Computed trials of a nanobody against a bacterial PIN domain-containing protein

The target is a PIN domain-containing protein from bacteria, and the binder is a nanobody. Residues are numbered sequentially along each chain.

Target sequence: MSIRVVFDTNILIATVLSQRGSPYQCLRLAHLGQIQSVTCQEILDEFREKLQFKFRYSLEKVESEVEMIANCSELAIISNTLNVIITDPDDNMVLECAVIGHANYIVTGDKKHLLPLNNYQGIEIVNATDFLSLIAQK

Starting nanobody, the first parent sequence: QVQLVESGGGLVQPGGSLRLSCVDSRSLFSRYTKNWYRQAPGKERELVAALKRKGPTYYADSVKGRFTISRDNAKNTVYLQMRDLKPEDTAVYYCNLFIYTPGGLNPWGQGTQVTVSS

Predicted structure:
């Protein structure tokens, strides 16, 4: 079975802003079916909100970007009950999504809250560059 | 499956008021961003108001000060209170929570017609 990965919202945003970086390369692997992206409604909603209100993209562009992620992802249903990271509730949604969705990895750039955990319940938490190196070793 | 039912539209004179309602039957209603869009004939849908998950409520410039979005989580209902209505507010109004399922977004509902004319 494919390696299962949750991308945090900022990784998803990075894939929209640039096709030259490691975040985009990670997403491309999911698009090609080499890894299985796992996400949840809450991550997609945050992604849509940032595209729409922070980056001011049109409704058409925002819908296209969110649909592209949703179409290559398995959707986990979370209950928003996890409270590991008190200072950032959105990071708890990423952790819960990964647990419920049986992810092997969380890919994130969050050096303050998620990356310092290193591992949560057997789920490895890595940046996009390290993720690419890990899956290349197989 | 998402079932969103818009209601409360009608014919009103300029300066009048209407309150639109949107009911969602799902129990997770309180967690999602609630949006009101409108579409006038021959135009694209435009965002009118949103209760965002985080941060301040959004209103389009054309409706600021006249429209108020609110919610009642016990009834799984989002409202759009429209005051001081103008002919340019004439449109079909849609609510959408942008719920994603395998295979894409849920389709838009039928909407509710608001007509402002003397």
């Amino acid at each position: 079975m494919s390696i299962r990965v949750v991308f945090d919202t900022n990784i998803l945003i990075a894939t929209v802003l640039s096709q030259r970086g490691s975040p985009y390369q990670c997403l491309r692997l999911a698009h090609l079916g080499q890894i299985q992206s796992v996400t949840c409604q809450e991550i997609l909603d945050e992604f849509r909100e940032k595209l729409q209100f922070k980056f001011r993209y049109s409704l058409e562009k925002v819908e296209s970007e969110v649909e592209m992620i949703a179409n290559c992802s398995e959707l986990a249903i979370i209950s928003n009950t996890l409270n590991v990271i008190i200072t950032d509730p959105d990071d708890n949604m990423v952790l819960e999504c990964a647990v419920i969705g049986h992810a092997n990895y969380i890919v994130t750039g969050d050096k303050k809250h998620l990356l310092p955990l290193n591992n949560y319940q057997g789920i490895e938490i890595v940046n996009a560059t390290d993720f690419l190196s890990l899956i290349a070793q197989k | 499956q998402v079932q969103l039912v818009e209601s409360g539209g009608g014919l009103v004179q300029p300066g009048g008021s209407l309150r639109l309602s949107c009911v969602d039957s799902r129990s997770l209603f309180s967690r999602y961003t609630k949006n009101w869009y409108r579409q006038a004939p021959g135009k694209e849908r435009e965002l009118v108001a949103a209760l965002k998950r985080k941060g301040p409520t959004y209103y389009a410039d054309s409706v600021k000060g006249r429209f108020t979005i609110s919610r009642d989580n016990a009834k799984n209902t989002v409202y759009l209170q429209m005051r001081d209505l103008k002919p340019e507010d004439t449109a079909v109004y849609y609510c959408n929570l942008f719920i994603y399922t395998p295979g894409g977004l849920n389709p838009w509902g039928q909407g509710t017609q608001v007509t402002v004319s003397s």

The structures described here, and every gain, loss or absence of change, are computed estimates rather than laboratory measurements.

Trial 1 combines Y100D + T101L, both in the third binding loop (CDR3), and the pair is strongly disfavored by the calculation. In the parent sequence, the backbone of Tyr100 hydrogen-bonds to target Gln41 while its ring lies against target Leu44 and Val66. Thr101 only grazes target Leu75. With the mutations, the binder is no longer placed confidently, so no new contacts can be read. A likely reason is that Asp brings a negative charge to a largely nonpolar patch. The parent sequence is unchanged.

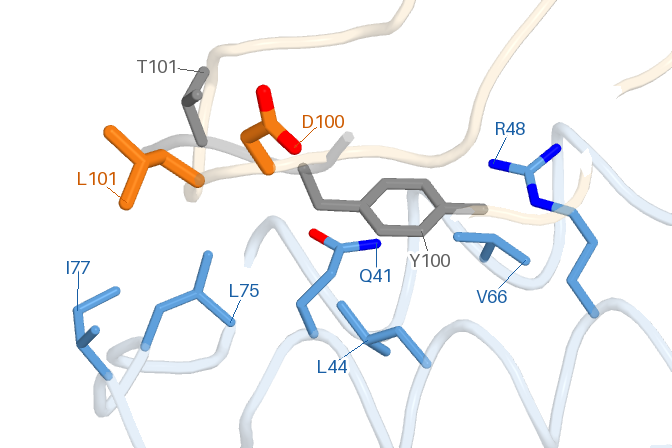
Y100D + T101L, with the old side chains in gray, the new ones in orange and target residues including Gln41, Leu44, Val66 and Leu75 in blue. Throughout, dashed lines are the polar contacts of just the one model drawn; the discussion ignores those that don't recur across predictions.

Trial 2 carries T33N in CDR1 with F98Y + Y100L in CDR3. The calculation disfavors this combination. Asn33 keeps the hydrogen bond that Thr33 makes to target Glu49 and adds contact with target Asp45. Tyr98 reproduces the contacts of Phe98: a backbone hydrogen bond to target Gln41 and packing against target Arg48 and Glu63. Leu100 keeps its backbone bond to Gln41 and its contact with Leu44, but exchanges Val66 for target Ala70 and Leu75. Binder Leu105 picks up Val66 instead. So much is preserved that the contacts do not explain the result. The parent sequence stays as it was.

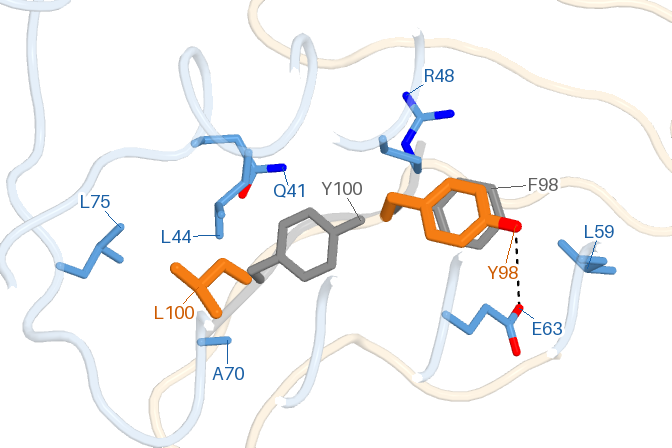
F98Y + Y100L, shown with target residues including Gln41, Leu44, Arg48, Ala70 and Leu75.

In trial 3, F98Q + Y100F + L105Q change three CDR3 positions, and the set is strongly disfavored by the calculation. Phe98 and Tyr100 start with the contacts described above, and Leu105 rests against target Glu67. None of the three replacements has a reliable modelled position. Gln98 is polar and has no aromatic ring, which may cost the packing that Phe98 supplies, though the trial cannot separate the three mutations. The parent sequence is retained.

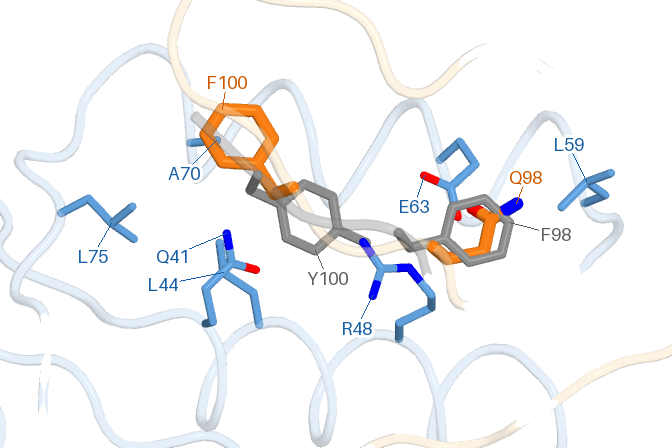
F98Q + Y100F, shown with target residues including Gln41, Leu44, Arg48 and Glu63.

Trial 4 spreads T33A + A50I + I99V over all three binding loops; the calculation strongly disfavors it. Thr33 hydrogen-bonds to target Glu49, Ala50 in CDR2 lies at the edge of contact with target Phe53, and Ile99 in CDR3 lightly meets target Gln41. The model gives no dependable placement for the variant. Ile50 is bulkier than Ala and may crowd the space beside Phe53. The parent sequence does not change.

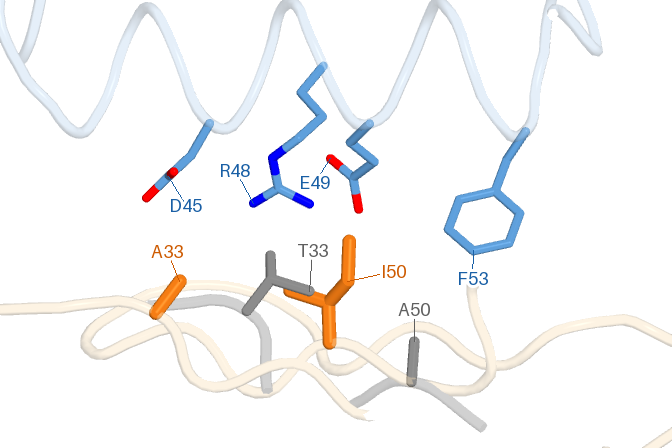
T33A + A50I, shown with target residues Asp45, Arg48, Glu49 and Phe53.

Trial 5 joins R53T in CDR2 to F98P + Y100S in CDR3, a combination disfavored by the calculation. Arg53 begins with a salt bridge to target Asp90 and a backbone hydrogen bond to target Glu49. After the change, the position of the binder is too uncertain for contacts to be assigned at any of the three sites. Thr carries no charge to pair with Asp90, which may contribute, but both aromatic CDR3 side chains are also gone. The parent sequence remains in place.

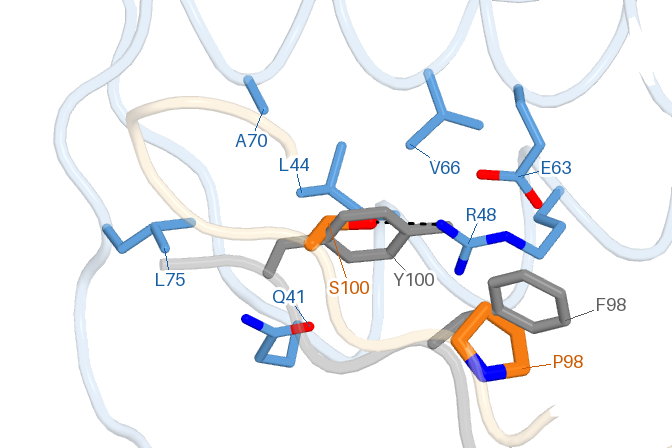
F98P + Y100S, shown with target residues including Gln41, Leu44, Arg48 and Val66.

Trial 6 contains T33D + N35W in CDR1 and L105Y in CDR3, and the calculation treats it as neutral. Asp33 gives up the hydrogen bond to target Glu49 and sits near target Asp45, which has the same charge. Trp35 gains packing against target Phe53, where Asn35 had only slight contact with target Arg48. Tyr105 loses the contact with target Glu67. Elsewhere, binder Lys52 forms a salt bridge with Glu49, and Tyr100 hydrogen-bonds to Arg48. The repulsion near Asp45 may offset these gains. With no improvement, the parent sequence is kept.

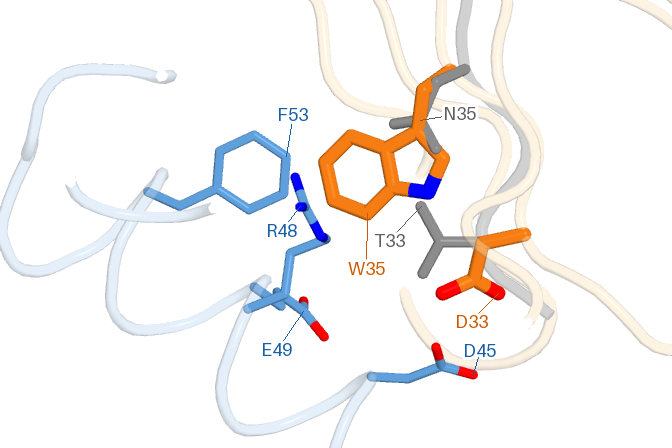
T33D + N35W, shown with target residues Asp45, Arg48, Glu49 and Phe53.

Trial 7 pairs Y32K in CDR1 with T101I in CDR3, and the pair is favored by the calculation. Tyr32 lies against target Gln41. Lys32 hydrogen-bonds to Gln41 and forms a salt bridge with target Asp45, a plausible benefit of placing a positive charge beside an acidic residue. Ile101 has the same faint contact with target Leu75 as Thr101. Binder Leu28 now reaches Gln41, while the Phe98 backbone loses its hydrogen bond there. Both mutations are carried forward, so the parent sequence now has Lys32 and Ile101.

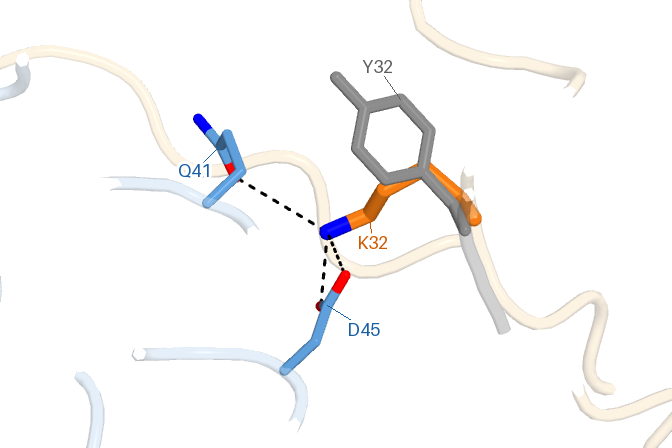
Y32K, shown with target residues Gln41 and Asp45.

Trial 8 adds N35K, F98L + G103S to this parent sequence, and the calculation strongly disfavors the result. Asn35 is lightly in touch with target Arg48, against which Phe98 also packs; Gly103 is at the margin of target Asn71. The variant has no trustworthy modelled interface. Lys35 would bring a positive charge toward the positive Arg48, a possible source of repulsion. The parent sequence is unaffected.

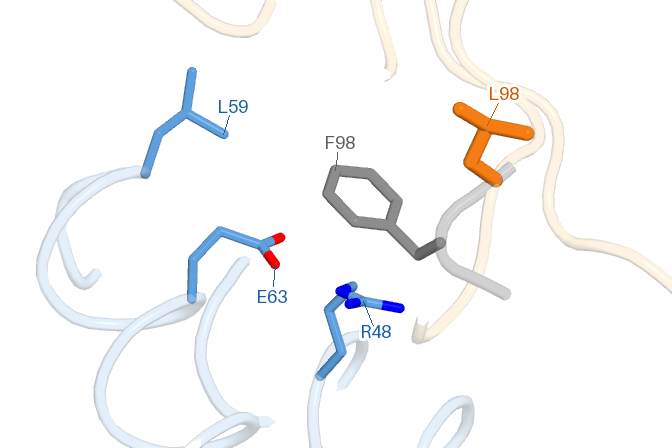
F98L, shown with target residues Arg48, Leu59 and Glu63.

Trial 9 applies R31K + K32Y in CDR1 and K52L in CDR2, and is disfavored by the calculation. Arg31 holds a salt bridge with target Glu42 and its side chain hydrogen-bonds to the backbone of target Ile78; Lys31 keeps only weak contact with either. Tyr32 gives up the salt bridge to target Asp45 but hydrogen-bonds to Glu42. Leu52 adds target Glu49 to the existing contact with Phe53. Binder Leu28, Arg45 and Trp108 each lose a contact, while Ala50 and Tyr100 each gain one. Lys keeps the charge of Arg31 but not its pairing, so the weakened anchor may matter most. The parent sequence still has Arg31, Lys32 and Lys52.

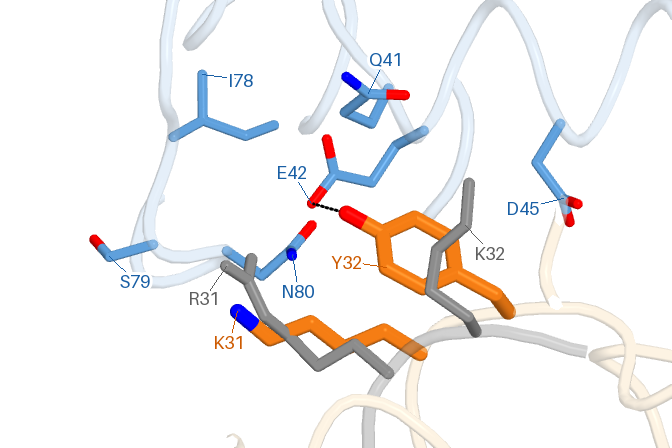
R31K + K32Y, shown with target residues including Gln41, Glu42, Asp45 and Ile78.

Trial 10 introduces F98D + G103S in CDR3. Again the calculation strongly disfavors the change. Phe98 packs against target Arg48, and Gly103 has marginal contact with target Asn71; neither replacement can be located with confidence. Asp could in principle attract Arg48, but it is small and charged and probably cannot replace the packing of an aromatic ring. The parent sequence is maintained.

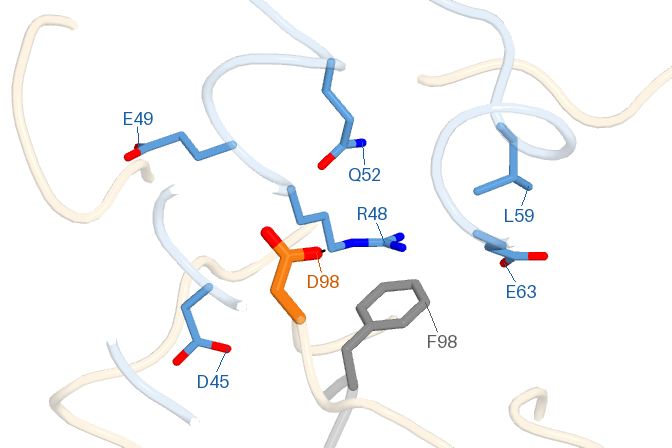
F98D, shown with target residues including Asp45, Arg48, Leu59 and Glu63.

Trial 11 has F98R + P102T, also in CDR3, and is strongly disfavored by the calculation. Phe98 starts with the same packing against target Arg48, and Pro102 lies just within reach of target Leu75. No firm placement is predicted for the mutated loop. Arg98 sets a positive charge near Arg48, so repulsion may add to the loss of the ring. The parent sequence is left alone.

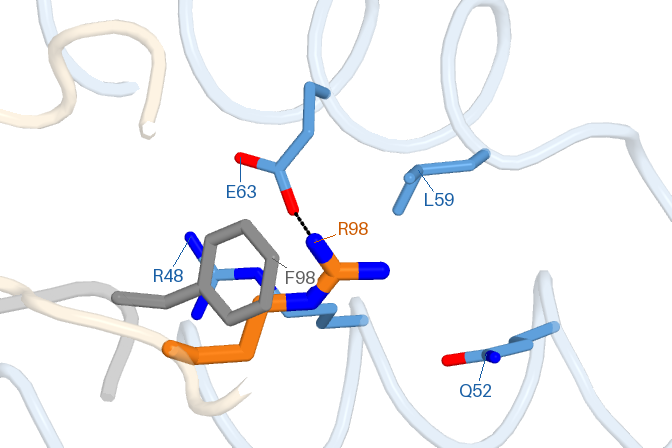
F98R, shown with target residues Arg48, Gln52, Leu59 and Glu63.

Trial 12 brings together K32I in CDR1, K52L in CDR2 and I101T in CDR3, and the calculation favors the combination. Ile32 loses the hydrogen bond to target Gln41 and the salt bridge to target Asp45, keeping only packing against Asp45. Leu52 lies against target Glu49 and Phe53, whereas Lys52 meets Phe53 alone. Thr101 keeps the slight contact with target Leu75. Binder Thr33 moves its hydrogen bonding from Glu49 to Asp45, using both backbone and side chain, and Tyr37 in the framework bonds to target Arg48. Arg45 and Trp108 each lose a contact. Nonpolar Leu52 may suit Phe53 better than a charged Lys. The parent sequence now carries Ile32, Leu52 and Thr101.

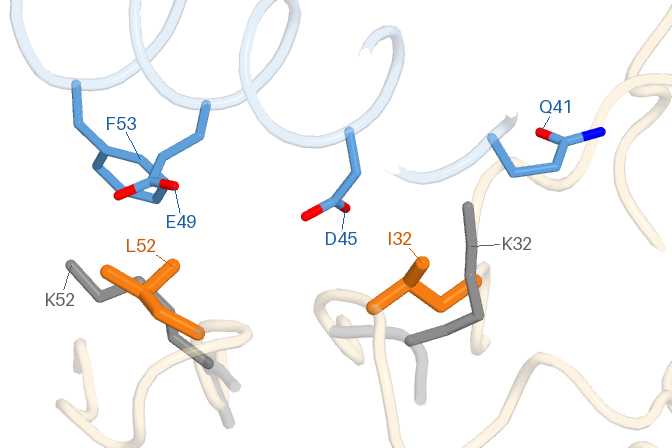
K32I + K52L, shown with target residues Gln41, Asp45, Glu49 and Phe53.

Trial 13 makes L28I in CDR1, K54H in CDR2 and N106S in CDR3, a set favored by the calculation. Ile28 keeps the contact of Leu28 with target Gln41 and adds target Glu42. His54 replaces the Lys54 salt bridge to target Asp90 with a hydrogen bond. Ser106 loses a faint contact with target Glu67. Binder Ile32 now also packs against Gln41, and the Phe98 backbone regains its hydrogen bond to that residue. The fuller contact around Gln41 may help, although no single mutation can be credited. All three enter the parent sequence.

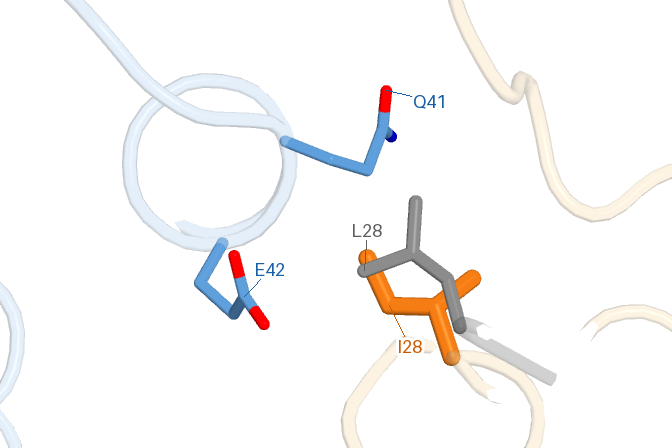
L28I, shown with target residues Gln41 and Glu42.

Trial 14 places R31K + N35L in CDR1 and F98L in CDR3, and is strongly disfavored by the calculation. In the current parent sequence, Arg31 also lies against target Asn80, Asn35 lightly meets target Gln52, and Phe98 packs against target Arg48 and Leu59. The variant's own pose is too uncertain to show what replaces these contacts. Leu98 is nonpolar but not aromatic, so hydrophobicity alone may not be enough at this position. The parent sequence stands.

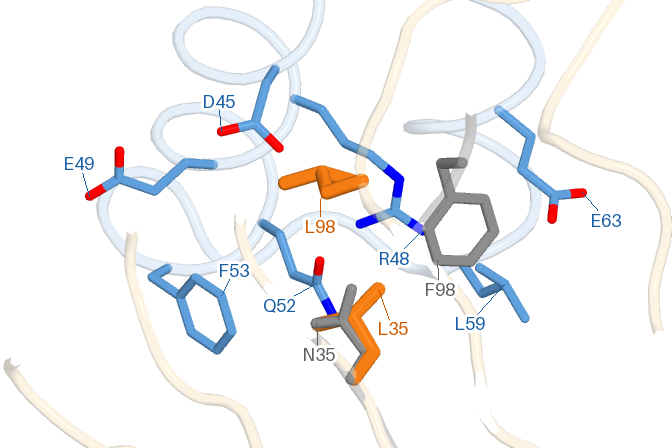
N35L + F98L laid onto the earlier design's pose, shown with target residues including Arg48, Gln52, Phe53 and Leu59.

Trial 15 unites I28L, A50I + Y100L, one mutation per binding loop; the calculation strongly disfavors them together. Ile28 meets target Gln41 and Glu42, and Ala50 packs against target Phe53. Tyr100 now touches target Leu44, Val66, Glu67 and Ala70, and its side chain hydrogen-bonds to the backbone of Glu67. No contacts can be assigned reliably after the change. Leu100 cannot make that side-chain hydrogen bond, which may be part of the cost. The parent sequence persists.

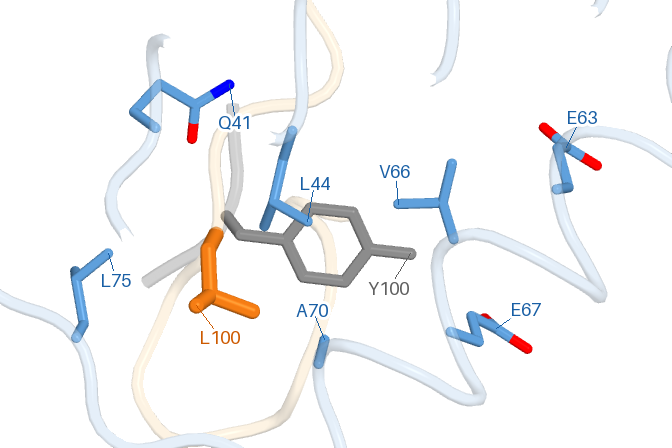
Y100L, shown with target residues including Gln41, Leu44, Val66, Glu67 and Ala70.

Trial 16 substitutes R31P in CDR1 and R53S + H54G in CDR2, and the calculation disfavors the set. Pro31 retains contact with target Asn80 but loses the salt bridge to target Glu42 and the hydrogen bond to the Ile78 backbone. Arg53 forms salt bridges with target Asp45 and Asp90; Ser53 has only slight contact with Asp45 and Glu49. Gly54 loses the hydrogen bond to Asp90, and binder Ile28 loses Gln41. Removing two positive charges from an acidic surface plausibly weakens the predicted binding. The parent sequence is preserved.

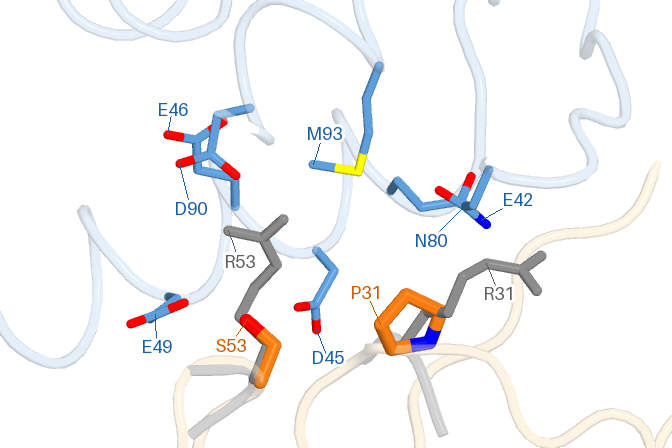
R31P + R53S, shown with target residues including Glu42, Asp45, Asn80 and Asp90.

Trial 17 couples F98W + Y100F in CDR3, and is disfavored by the calculation. Trp98 keeps every contact of Phe98 and adds target Glu63. Phe100 keeps the backbone hydrogen bond to target Gln41 and gains target Thr39 and Leu75, but loses Val66, Glu67 and the side-chain bond to the Glu67 backbone. Binder Arg45, Pro102 and Leu105 gain contacts, whereas Tyr37, His54 and Ile99 lose them. Phe has no hydroxyl group, so the missing hydrogen bond is a reasonable explanation, though not an isolated one. The parent sequence holds.

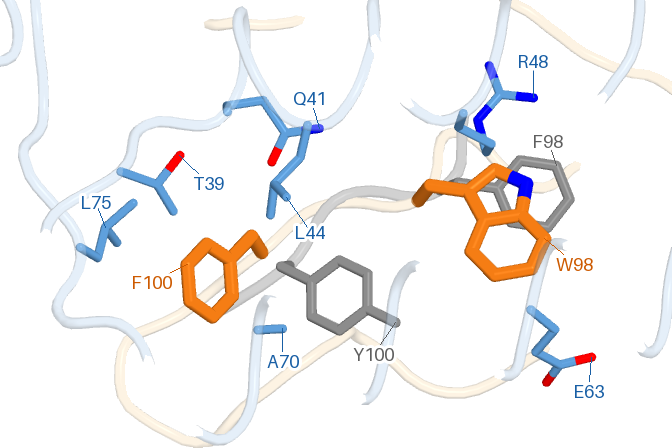
F98W + Y100F, shown with target residues including Thr39, Gln41, Arg48 and Glu63.

Trial 18 includes N35E in CDR1 and I99G + Y100W in CDR3; the calculation disfavors it. Glu35 gains a salt bridge with target Arg48 and a hydrogen bond to target Gln52. Gly99 nearly loses the contact of Ile99 with target Gln41. Trp100 keeps its backbone bond to Gln41 but exchanges target Leu44, Val66 and Glu67 for Leu75, retaining Ala70. Arg53 gains contacts with Asp45 and Glu49, while Ile32 and the Phe98 backbone lose theirs with Gln41. The larger Trp may fit the Tyr100 site less well, outweighing the new charge pair. The parent sequence is again unchanged.

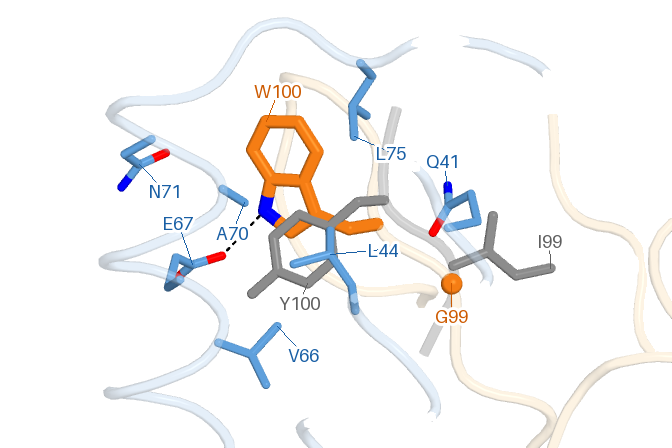
I99G + Y100W, shown with target residues including Gln41, Leu44, Val66, Ala70 and Leu75.

The best design overall is therefore the parent sequence established in trial 13. It differs from the starting nanobody by L28I + Y32I + K52L + K54H + N106S, and is strongly favored over it by the calculation, with a confidently predicted interface.

Final nanobody: QVQLVESGGGLVQPGGSLRLSCVDSRSIFSRITKNWYRQAPGKERELVAALLRHGPTYYADSVKGRFTISRDNAKNTVYLQMRDLKPEDTAVYYCNLFIYTPGGLSPWGQGTQVTVSS

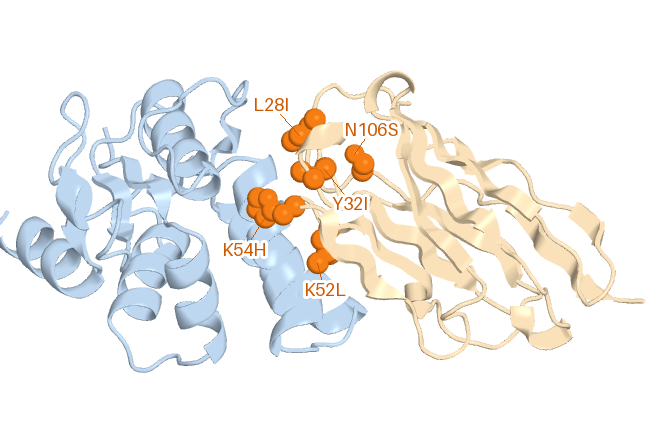
The whole final complex, with the target in pale blue, the binder in pale orange and the side chains that differ from the start as orange spheres.

The predictions favor a binder that combines aromatic packing with positive charge. In CDR3, Phe98 and Tyr100 appear central. No replacement at either position is favored, whether polar, charged, aliphatic or aromatic. Phe98 serves target Arg48 and Leu59, while Tyr100 combines packing along Leu44, Val66 and Ala70 with a side-chain hydrogen bond to the Glu67 backbone. Keeping Ile99 against Gln41 is also consistent with the trials.

Toward the acidic residues Glu42, Asp45 and Asp90, the predictions favor Arg31 and Arg53. Lys or Pro at 31, and Thr or Ser at 53, occur only in disfavored combinations. His54 can support Asp90 through a hydrogen bond. Position 33 suits a small side chain that can hydrogen-bond, such as Thr; Asp there is neutral in its one combination.

Near Phe53, small Ala50 and nonpolar Leu52 are the preferred pairing, although Leu52 also appears in one disfavored trial. Ile50 is best avoided. Position 32 is more adaptable, since Lys and then Ile both occur in favored sets, and Ile28 complements it beside Gln41. Position 35 offers no clear gain: Trp is neutral in combination, while Lys, Leu and Glu accompany disfavored results.

Every trial changes more than one residue, so these preferences describe combinations and not proven single effects. The safest reading is to keep the two CDR3 aromatics and the two arginines, and to adjust the residues around them.